Biochemist: A tryptophan sits just ahead of the active-site cysteines of our target, a bacterial thioredoxin. The binder is a nanobody, and both chains are numbered sequentially.

Target: MAVTTITAANFQQEILAAQGVVLVDFWAAWCGPCQMLSPVVDEIAEEQPQIKVGKVNVDEQRELASQFQIELIPTLVAFKDGAEVGRLVGVHPKESILALVKK

Starting nanobody: QVQLVESGGGLVQAGGSLRLSCAASGNLSDNGMMGWYRQTPGSQRELVATIVVKHFGPAGNTNYVDSVKGRFTISGDNAKNTVYLQMSSLKPEDTAVYYCNLQDYYSYRRDSGQYWGQGTQVTVSS

A model of the two together, with the target as the first chain:
């Protein structure tokens, strides 16, 4: 499944109004650990078609990052039916990320 | 502001060990992420290990690049505002300048949201 670029213009449609699981990766180009996490998130998008994957560039979307209280990057935020169900700060293995969206 | 000072580098033979330290001082936030990066001449800095830190609590989640897993351990001492990199089974490929990094993007005013140390040289001879 293609990874969606999330912005202030589309986050209500892509995250809040989405049914099912959405996984959102908050990142920036200067962030080394973000580059470690990005391939793992991409693999999840390809391997788990039931999980919608989005990415927010915090340098381009500073107000959106503030609304979700992102203080450190990378931060992965998991949503289920538009409600935040958890988040992970820093780099995590795929198994930990998948566990975030399981009950 | 915030200052990061690395120490513990040096010359060591392959298979040997070193412990790097990064002492943080200044106006530190309650939450941060610290890490070690390394750089060889002509290359970009590459991430080695990260740790999510709480300056008044236990150190949090750690992560490592594949090439150092099982050989390097990152840890923190929040009472001393210090992060360590224990390096074991060192290889010549580990030769680099090692830099400490602190991310504090939304808590303090910095252009990139990061602070860097001046670096400490690690040289591993064959």
């Amino acid at each position: 499944m293609a990874v969606t670029t999330i912005t202030a213009a589309n986050f209500q449609q892509e995250i809040l109004a989405a049914q099912g699981v959405v996984l959102v990766d908050f990142w920036a180009a200067w962030c080394g650990p973000c580059q470690m996490l990005s391939p793992v998130v991409d693999e999840i998008a390809e391997e788990q078609p039931q999980i919608k994957v989005g990415k927010v560039n915090v340098d381009e979307q500073r107000e959106l990052a503030s609304q979700f209280q992102i203080e450190l990057i990378p931060t992965l935020v998991a949503f289920k039916d538009g409600a935040e169900v958890g988040r992970l700060v820093g780099v995590h293995p795929k198994e930990s990320i998948l566990a975030l969206v399981k009950k | 502001q915030v200052q990061l000072v690395e120490s513990g580098g040096g010359l060591v033979q392959a298979g040997g060990s070193l412990r790097l330290s990064c002492a943080a001082s200044g106006n530190l936030s309650d939450n941060g992420m610290m890490g070690w990066y390394r750089q060889t001449p002509g290359s970009q800095r590459e991430l080695v290990a990260t740790i999510v830190v709480k300056h008044f609590g236990p150190a949090g989640n750690t992560n490592y690049v594949d090439s150092v897993k099982g050989r390097f351990t990152i840890s923190g001492d929040n009472a001393k505002n210090t992060v360590y990199l224990q390096m074991s089974s060192l290889k010549p490929e580990d030769t680099a300048v090692y830099y400490c990094n602190l991310q504090d993007y939304y808590s303090y005013r910095r252009d990139s949201g990061q602070y860097w140390g001046q670096g400490t040289q690690v040289t591993v001879s064959s």

Structural biologist: None of these binders has been made or assayed; structures and outcomes alike are predictions. That tryptophan is the target's W30. Initially, nanobody Q103 and Q114 lie against it, while framework residues meet the target's P33, M36, V91 and H92.

Biochemist: Nanobody M33 rests on target P33, V52 grazes target V89, and Y105 and Y106 skim target E71. Does M33V+V52I+Y105G+Y106W strengthen binding?

Structural biologist: No, predicted binding weakens sharply. The complex has no reliable arrangement, and no single change can be blamed.

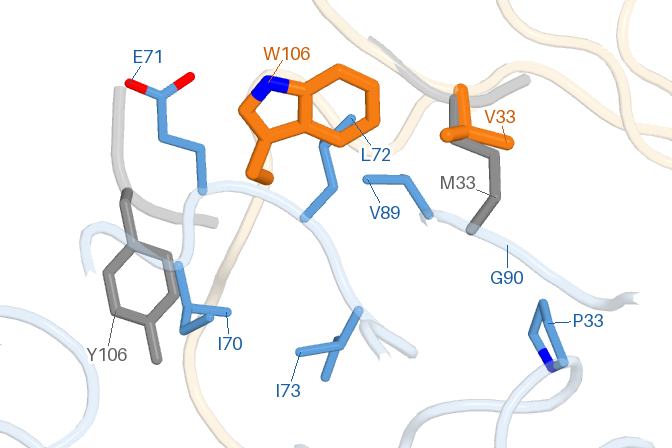
M33V and Y106W overlaid on the earlier pose near target P33 and E71, with old side chains gray, new ones orange and target residues blue. Throughout, dashed lines are the polar contacts of just the one model drawn; only those that persist from model to model count as bonds in the text.

Biochemist: What does G32A+V52N do to affinity? Nanobody G32, in CDR1, brushes target L72, and V52, in CDR2, brushes target V89.

Structural biologist: It greatly reduces predicted affinity, leaving the docking uncertain.

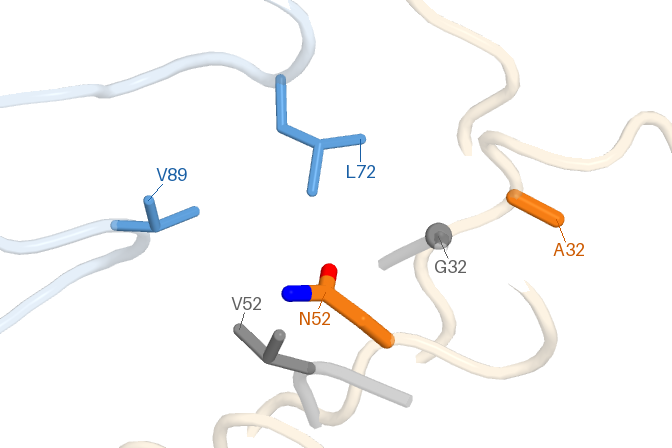
G32A and V52N near target L72 and V89.

Biochemist: Nanobody Q103 contacts target W30, L72 and I73, hydrogen-bonding to the I73 backbone; Y105 skims target E71. Does Q103Y+Y105F improve the fit?

Structural biologist: No, modelled binding is far worse, with no dependable placement. Tyrosine may be too bulky to replace that amide, though it isn't tried alone.

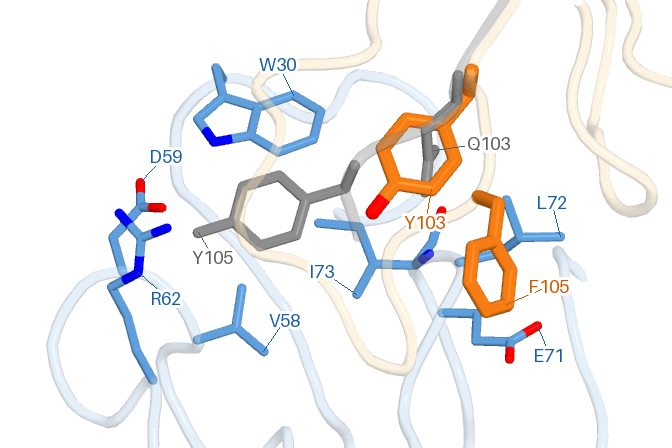
Q103Y and Y105F overlaid on the earlier pose near target W30, E71 and I73.

Biochemist: Nanobody V52 and S112 only graze target V89 and W30, respectively. Does V52I+S112L bind more strongly?

Structural biologist: No, predicted binding weakens. The extra hydrophobic bulk yields no trustworthy complex.

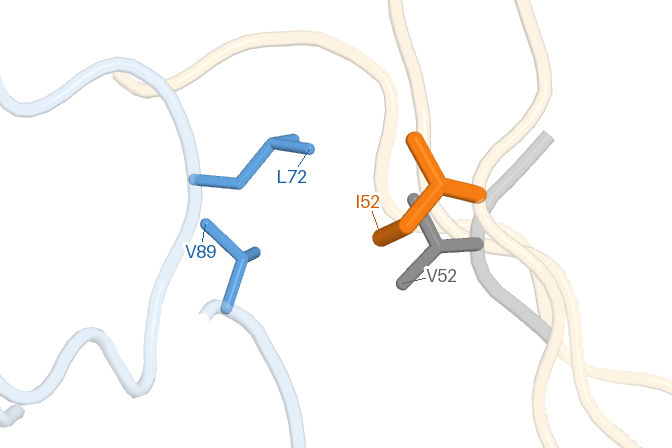
V52I near target L72 and V89.

Biochemist: How does G32S+Y105I+Y106W+S112R affect affinity? The old residues lightly touch the target: G32 at L72, both tyrosines at E71, S112 at W30.

Structural biologist: Expected affinity falls steeply. The docking is too uncertain to say why.

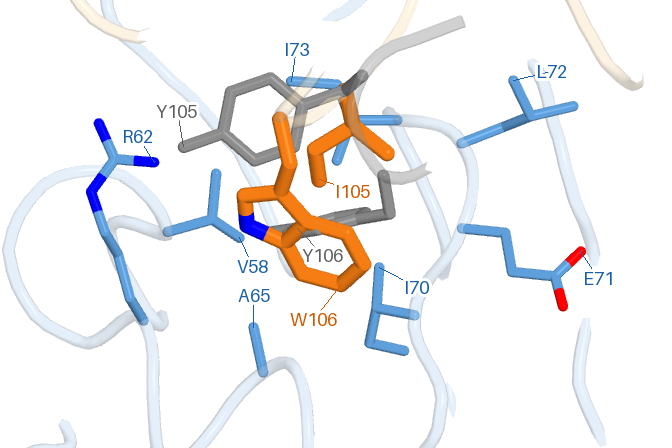
Y105I and Y106W near target V58, I70 and E71.

Biochemist: Nanobody Q114 leans on target W30, which S112 grazes. Does S112N+Q114I fit better?

Structural biologist: No, computed binding is much worse and the placement unresolved. Branched isoleucine may suit the tryptophan's ring less well than glutamine, but both changes are suspects.

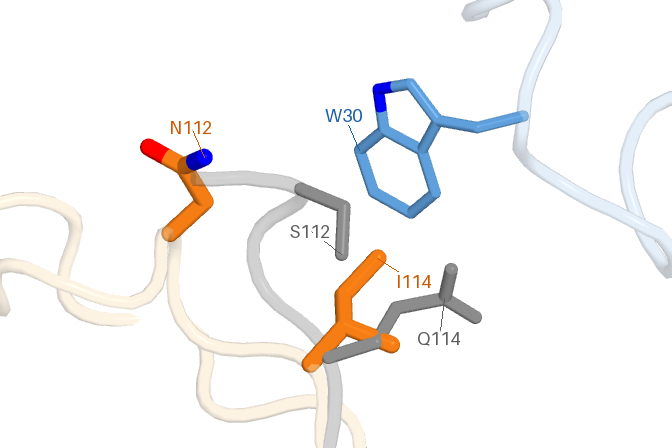
Q114I and S112N overlaid on the earlier pose near target W30.

Biochemist: Nanobody D111, in CDR3, has no lasting target contact. Does D111F strengthen binding?

Structural biologist: No, predicted binding weakens greatly, without a credible complex. Contacts don't explain it; perhaps the aspartate supports the loop's shape.

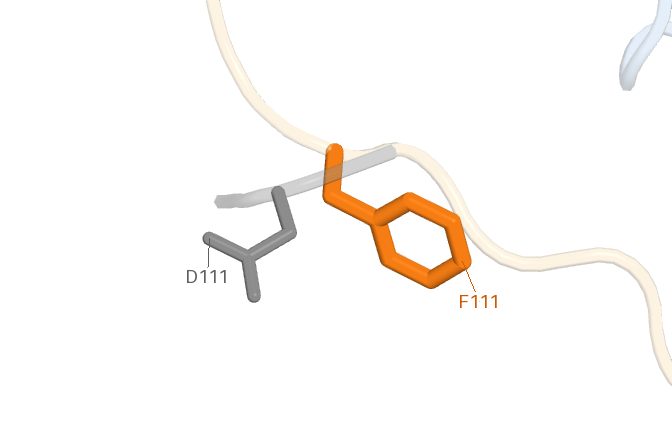
D111F, with no target residue near enough to draw.

Biochemist: What does Q103E+Y106S do to affinity? Nanobody Q103 bonds to the target's I73 backbone, and Y106 skims target E71.

Structural biologist: It cuts predicted affinity heavily, and the docking is unreliable. Putting a charge among hydrophobic residues could be costly.

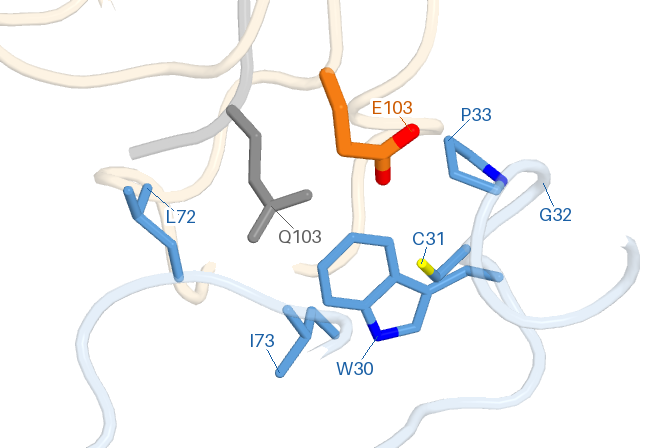
Q103E near target W30, L72 and I73.

Biochemist: Nanobody G32 brushes target L72. Does G32N alone improve the fit?

Structural biologist: No, modelled binding is far worse, with no settled placement. Alanine and serine also appear in losing designs, so this position may need glycine's smallness or flexibility.

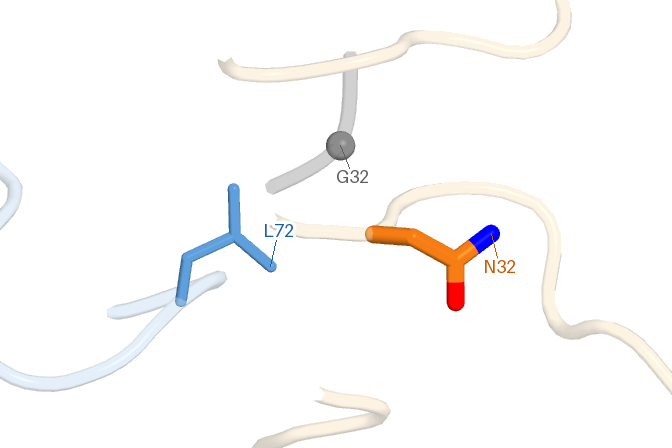
G32N beside target L72.

Biochemist: Still on the starting design, nanobody Y106 skims target E71 and S112 grazes target W30. Does Y106N+S112R strengthen binding?

Structural biologist: Yes, stronger binding is predicted, and this becomes the working design. N106 only brushes target R62, and R112 has no stable partner. However, nanobody Y105 now rests on target I70, and S107 on target S66, suggesting that CDR3 settles differently.

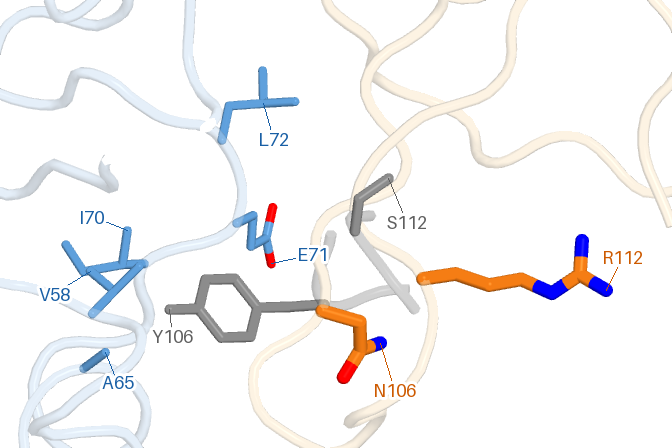
Y106N and S112R, with target V58, I70 and E71.

Biochemist: Now nanobody M33 contacts target P33 and P74; V52, target V89; and Y105, target W30, V58, I70 and E71. N106 brushes target R62. What does M33I+V52N+Y105S+N106Y do to affinity?

Structural biologist: It raises predicted affinity, so all four carry forward. I33 lies against target L72, and N52 hydrogen-bonds to the target's V89 backbone. S105 only skims the surface, while Y106 covers target W30, V58 and I73, hydrogen-bonds to D59 and pairs backbones with E71. One tyrosine apparently takes over the other's hydrophobic patch, though no change earns the credit alone.

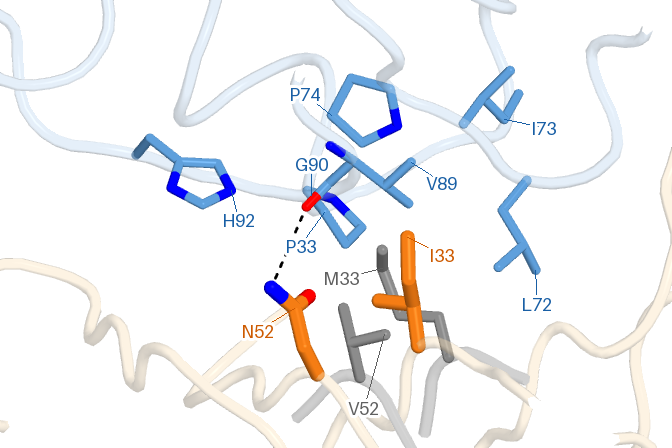
M33I and V52N near target P33, L72 and V89.

Biochemist: Nanobody D104 grazes target L72, and S105 grazes target E71 and L72. Does D104S+S105D improve the fit?

Structural biologist: No, computed binding worsens. D105 skims target E71, and nanobody R112 reaches target W30 but approaches target R62. Those like-charge pairings may outweigh a new bond from nanobody N61 to the target's V91 backbone.

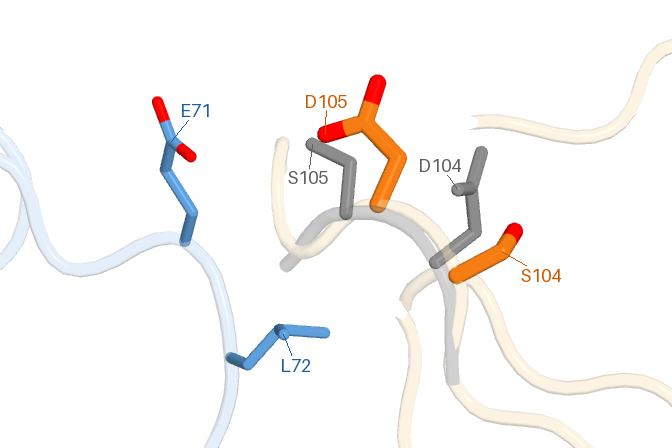
D104S and S105D near target E71 and L72.

Biochemist: Nanobody Q103 holds the target's I73 backbone, and R110 forms a salt bridge with target D59. Does Q103E+R110P strengthen binding?

Structural biologist: No, predicted binding weakens drastically, and the docking is uncertain. Proline cannot make that bridge and may distort the loop, but glutamate could be responsible too.

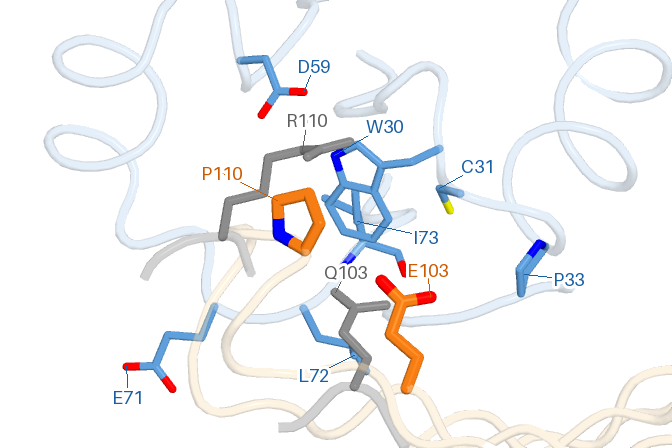
Q103E and R110P near target W30, D59 and I73.

Biochemist: What does I33T+T50F+D104S+R110K do to affinity? Nanobody I33 rests on target L72, which D104 grazes; T50 meets target M36, and R110 pairs with target D59.

Structural biologist: Expected affinity drops greatly, with no convincing complex. Phenylalanine might crowd the interface, or threonine might cover the leucine poorly.

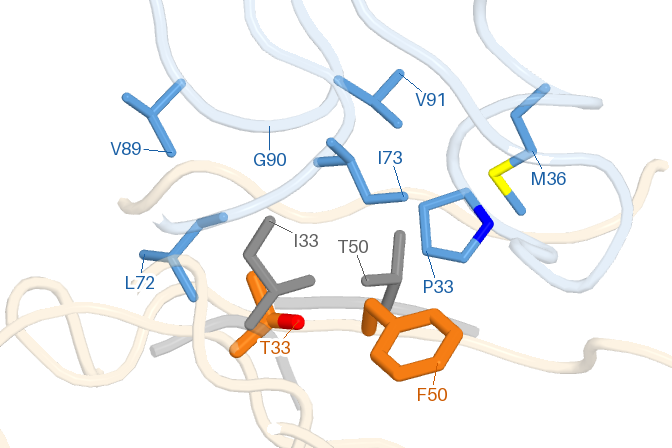
T50F and I33T overlaid on the earlier pose near target P33, M36 and L72.

Biochemist: Nanobody Y108, in CDR3, has no consistent target contact. Does Y108R improve the fit?

Structural biologist: Yes, modelled binding improves, and R108 joins the working design. It has no regular partner either, although nanobody N61 gains packing against target H92. Contacts don't really explain the gain; longer-range attraction to acidic target residues is possible.

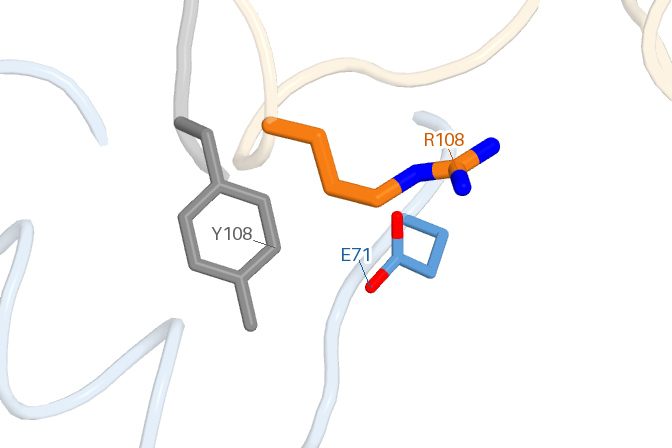
Y108R near target E71.

Biochemist: Nanobody Q103 lies against target L72 and bonds to the I73 backbone. Does Q103E alone strengthen binding?

Structural biologist: No, predicted binding is far weaker. E103 keeps that bond and touches target W30, L72 and I73. Nanobody Y37 loses its hydrogen bond to the target's G32 backbone, and nanobody N61 swaps its bond to target H92 for the V91 backbone. Glutamate is nearly glutamine's shape, so burying its charge is the likely cost.

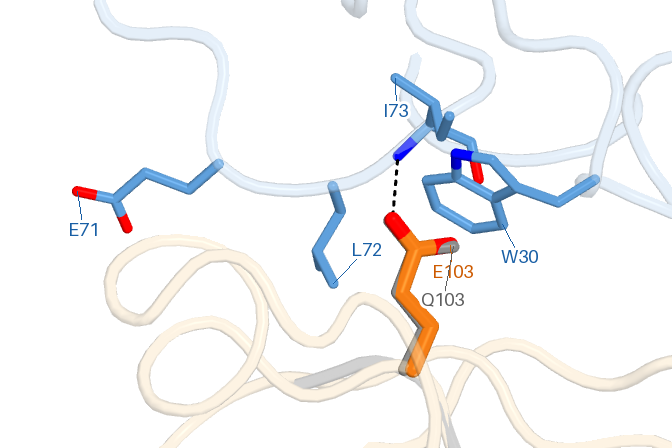
Q103E among target W30, L72 and I73.

Biochemist: Nanobody S105 skims target E71 and L72, and S107 skims target R62 and E71. What does S105R+S107R do to affinity?

Structural biologist: It sharply lowers predicted affinity and leaves the placement doubtful. Two long side chains flanking nanobody Y106 might disturb its seating.

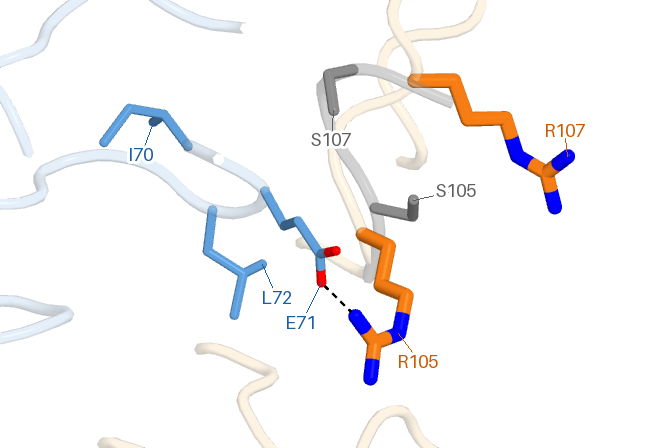
S105R and S107R near target I70, E71 and L72.

Biochemist: Which design is best overall?

Structural biologist: The one carrying M33I+V52N+Y105S+Y108R+S112R, with tyrosine restored at 106. It is predicted to bind far better than the start, with a confidently modelled interface.

Final nanobody: QVQLVESGGGLVQAGGSLRLSCAASGNLSDNGIMGWYRQTPGSQRELVATINVKHFGPAGNTNYVDSVKGRFTISGDNAKNTVYLQMSSLKPEDTAVYYCNLQDSYSRRRDRGQYWGQGTQVTVSS

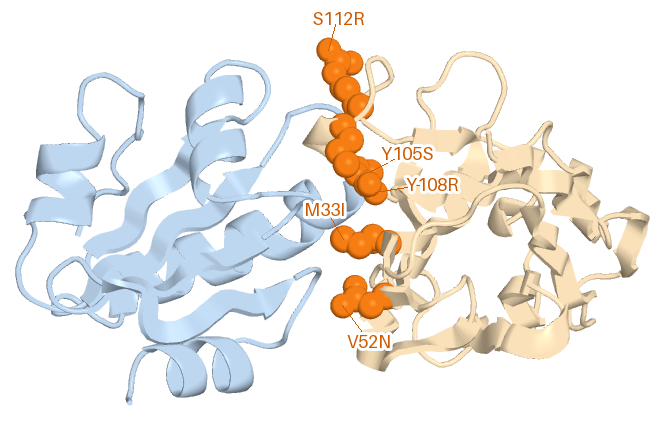
The final complex, with the target pale blue, the nanobody pale orange and side chains that differ from the start as orange spheres.

Biochemist: What does this target want from a binder?

Structural biologist: The predictions favor covering hydrophobic patches while hydrogen-bonding to exposed backbone. Nanobody Y106 lays an aromatic ring against target W30 and V58, while Q114 and R112 also contact W30, the arginine now forming a salt bridge with target D59. Hydrophobic I33 covers target L72, and L47 and the small T50 meet target P33 and M36.

Neutral polar side chains supply hydrogen bonds: nanobody Q103, N52, N63 and Y37 reach the backbones of target I73, V89, V91 and G32, respectively, and N61 reaches target H92.

The predictions also favor keeping the nanobody's G32 and D111, and arginine at 108. They argue against a negative charge at 103 and, less certainly because those changes come in groups, against bulk at 50 or 103, aspartate at 105, or arginines on both sides of Y106.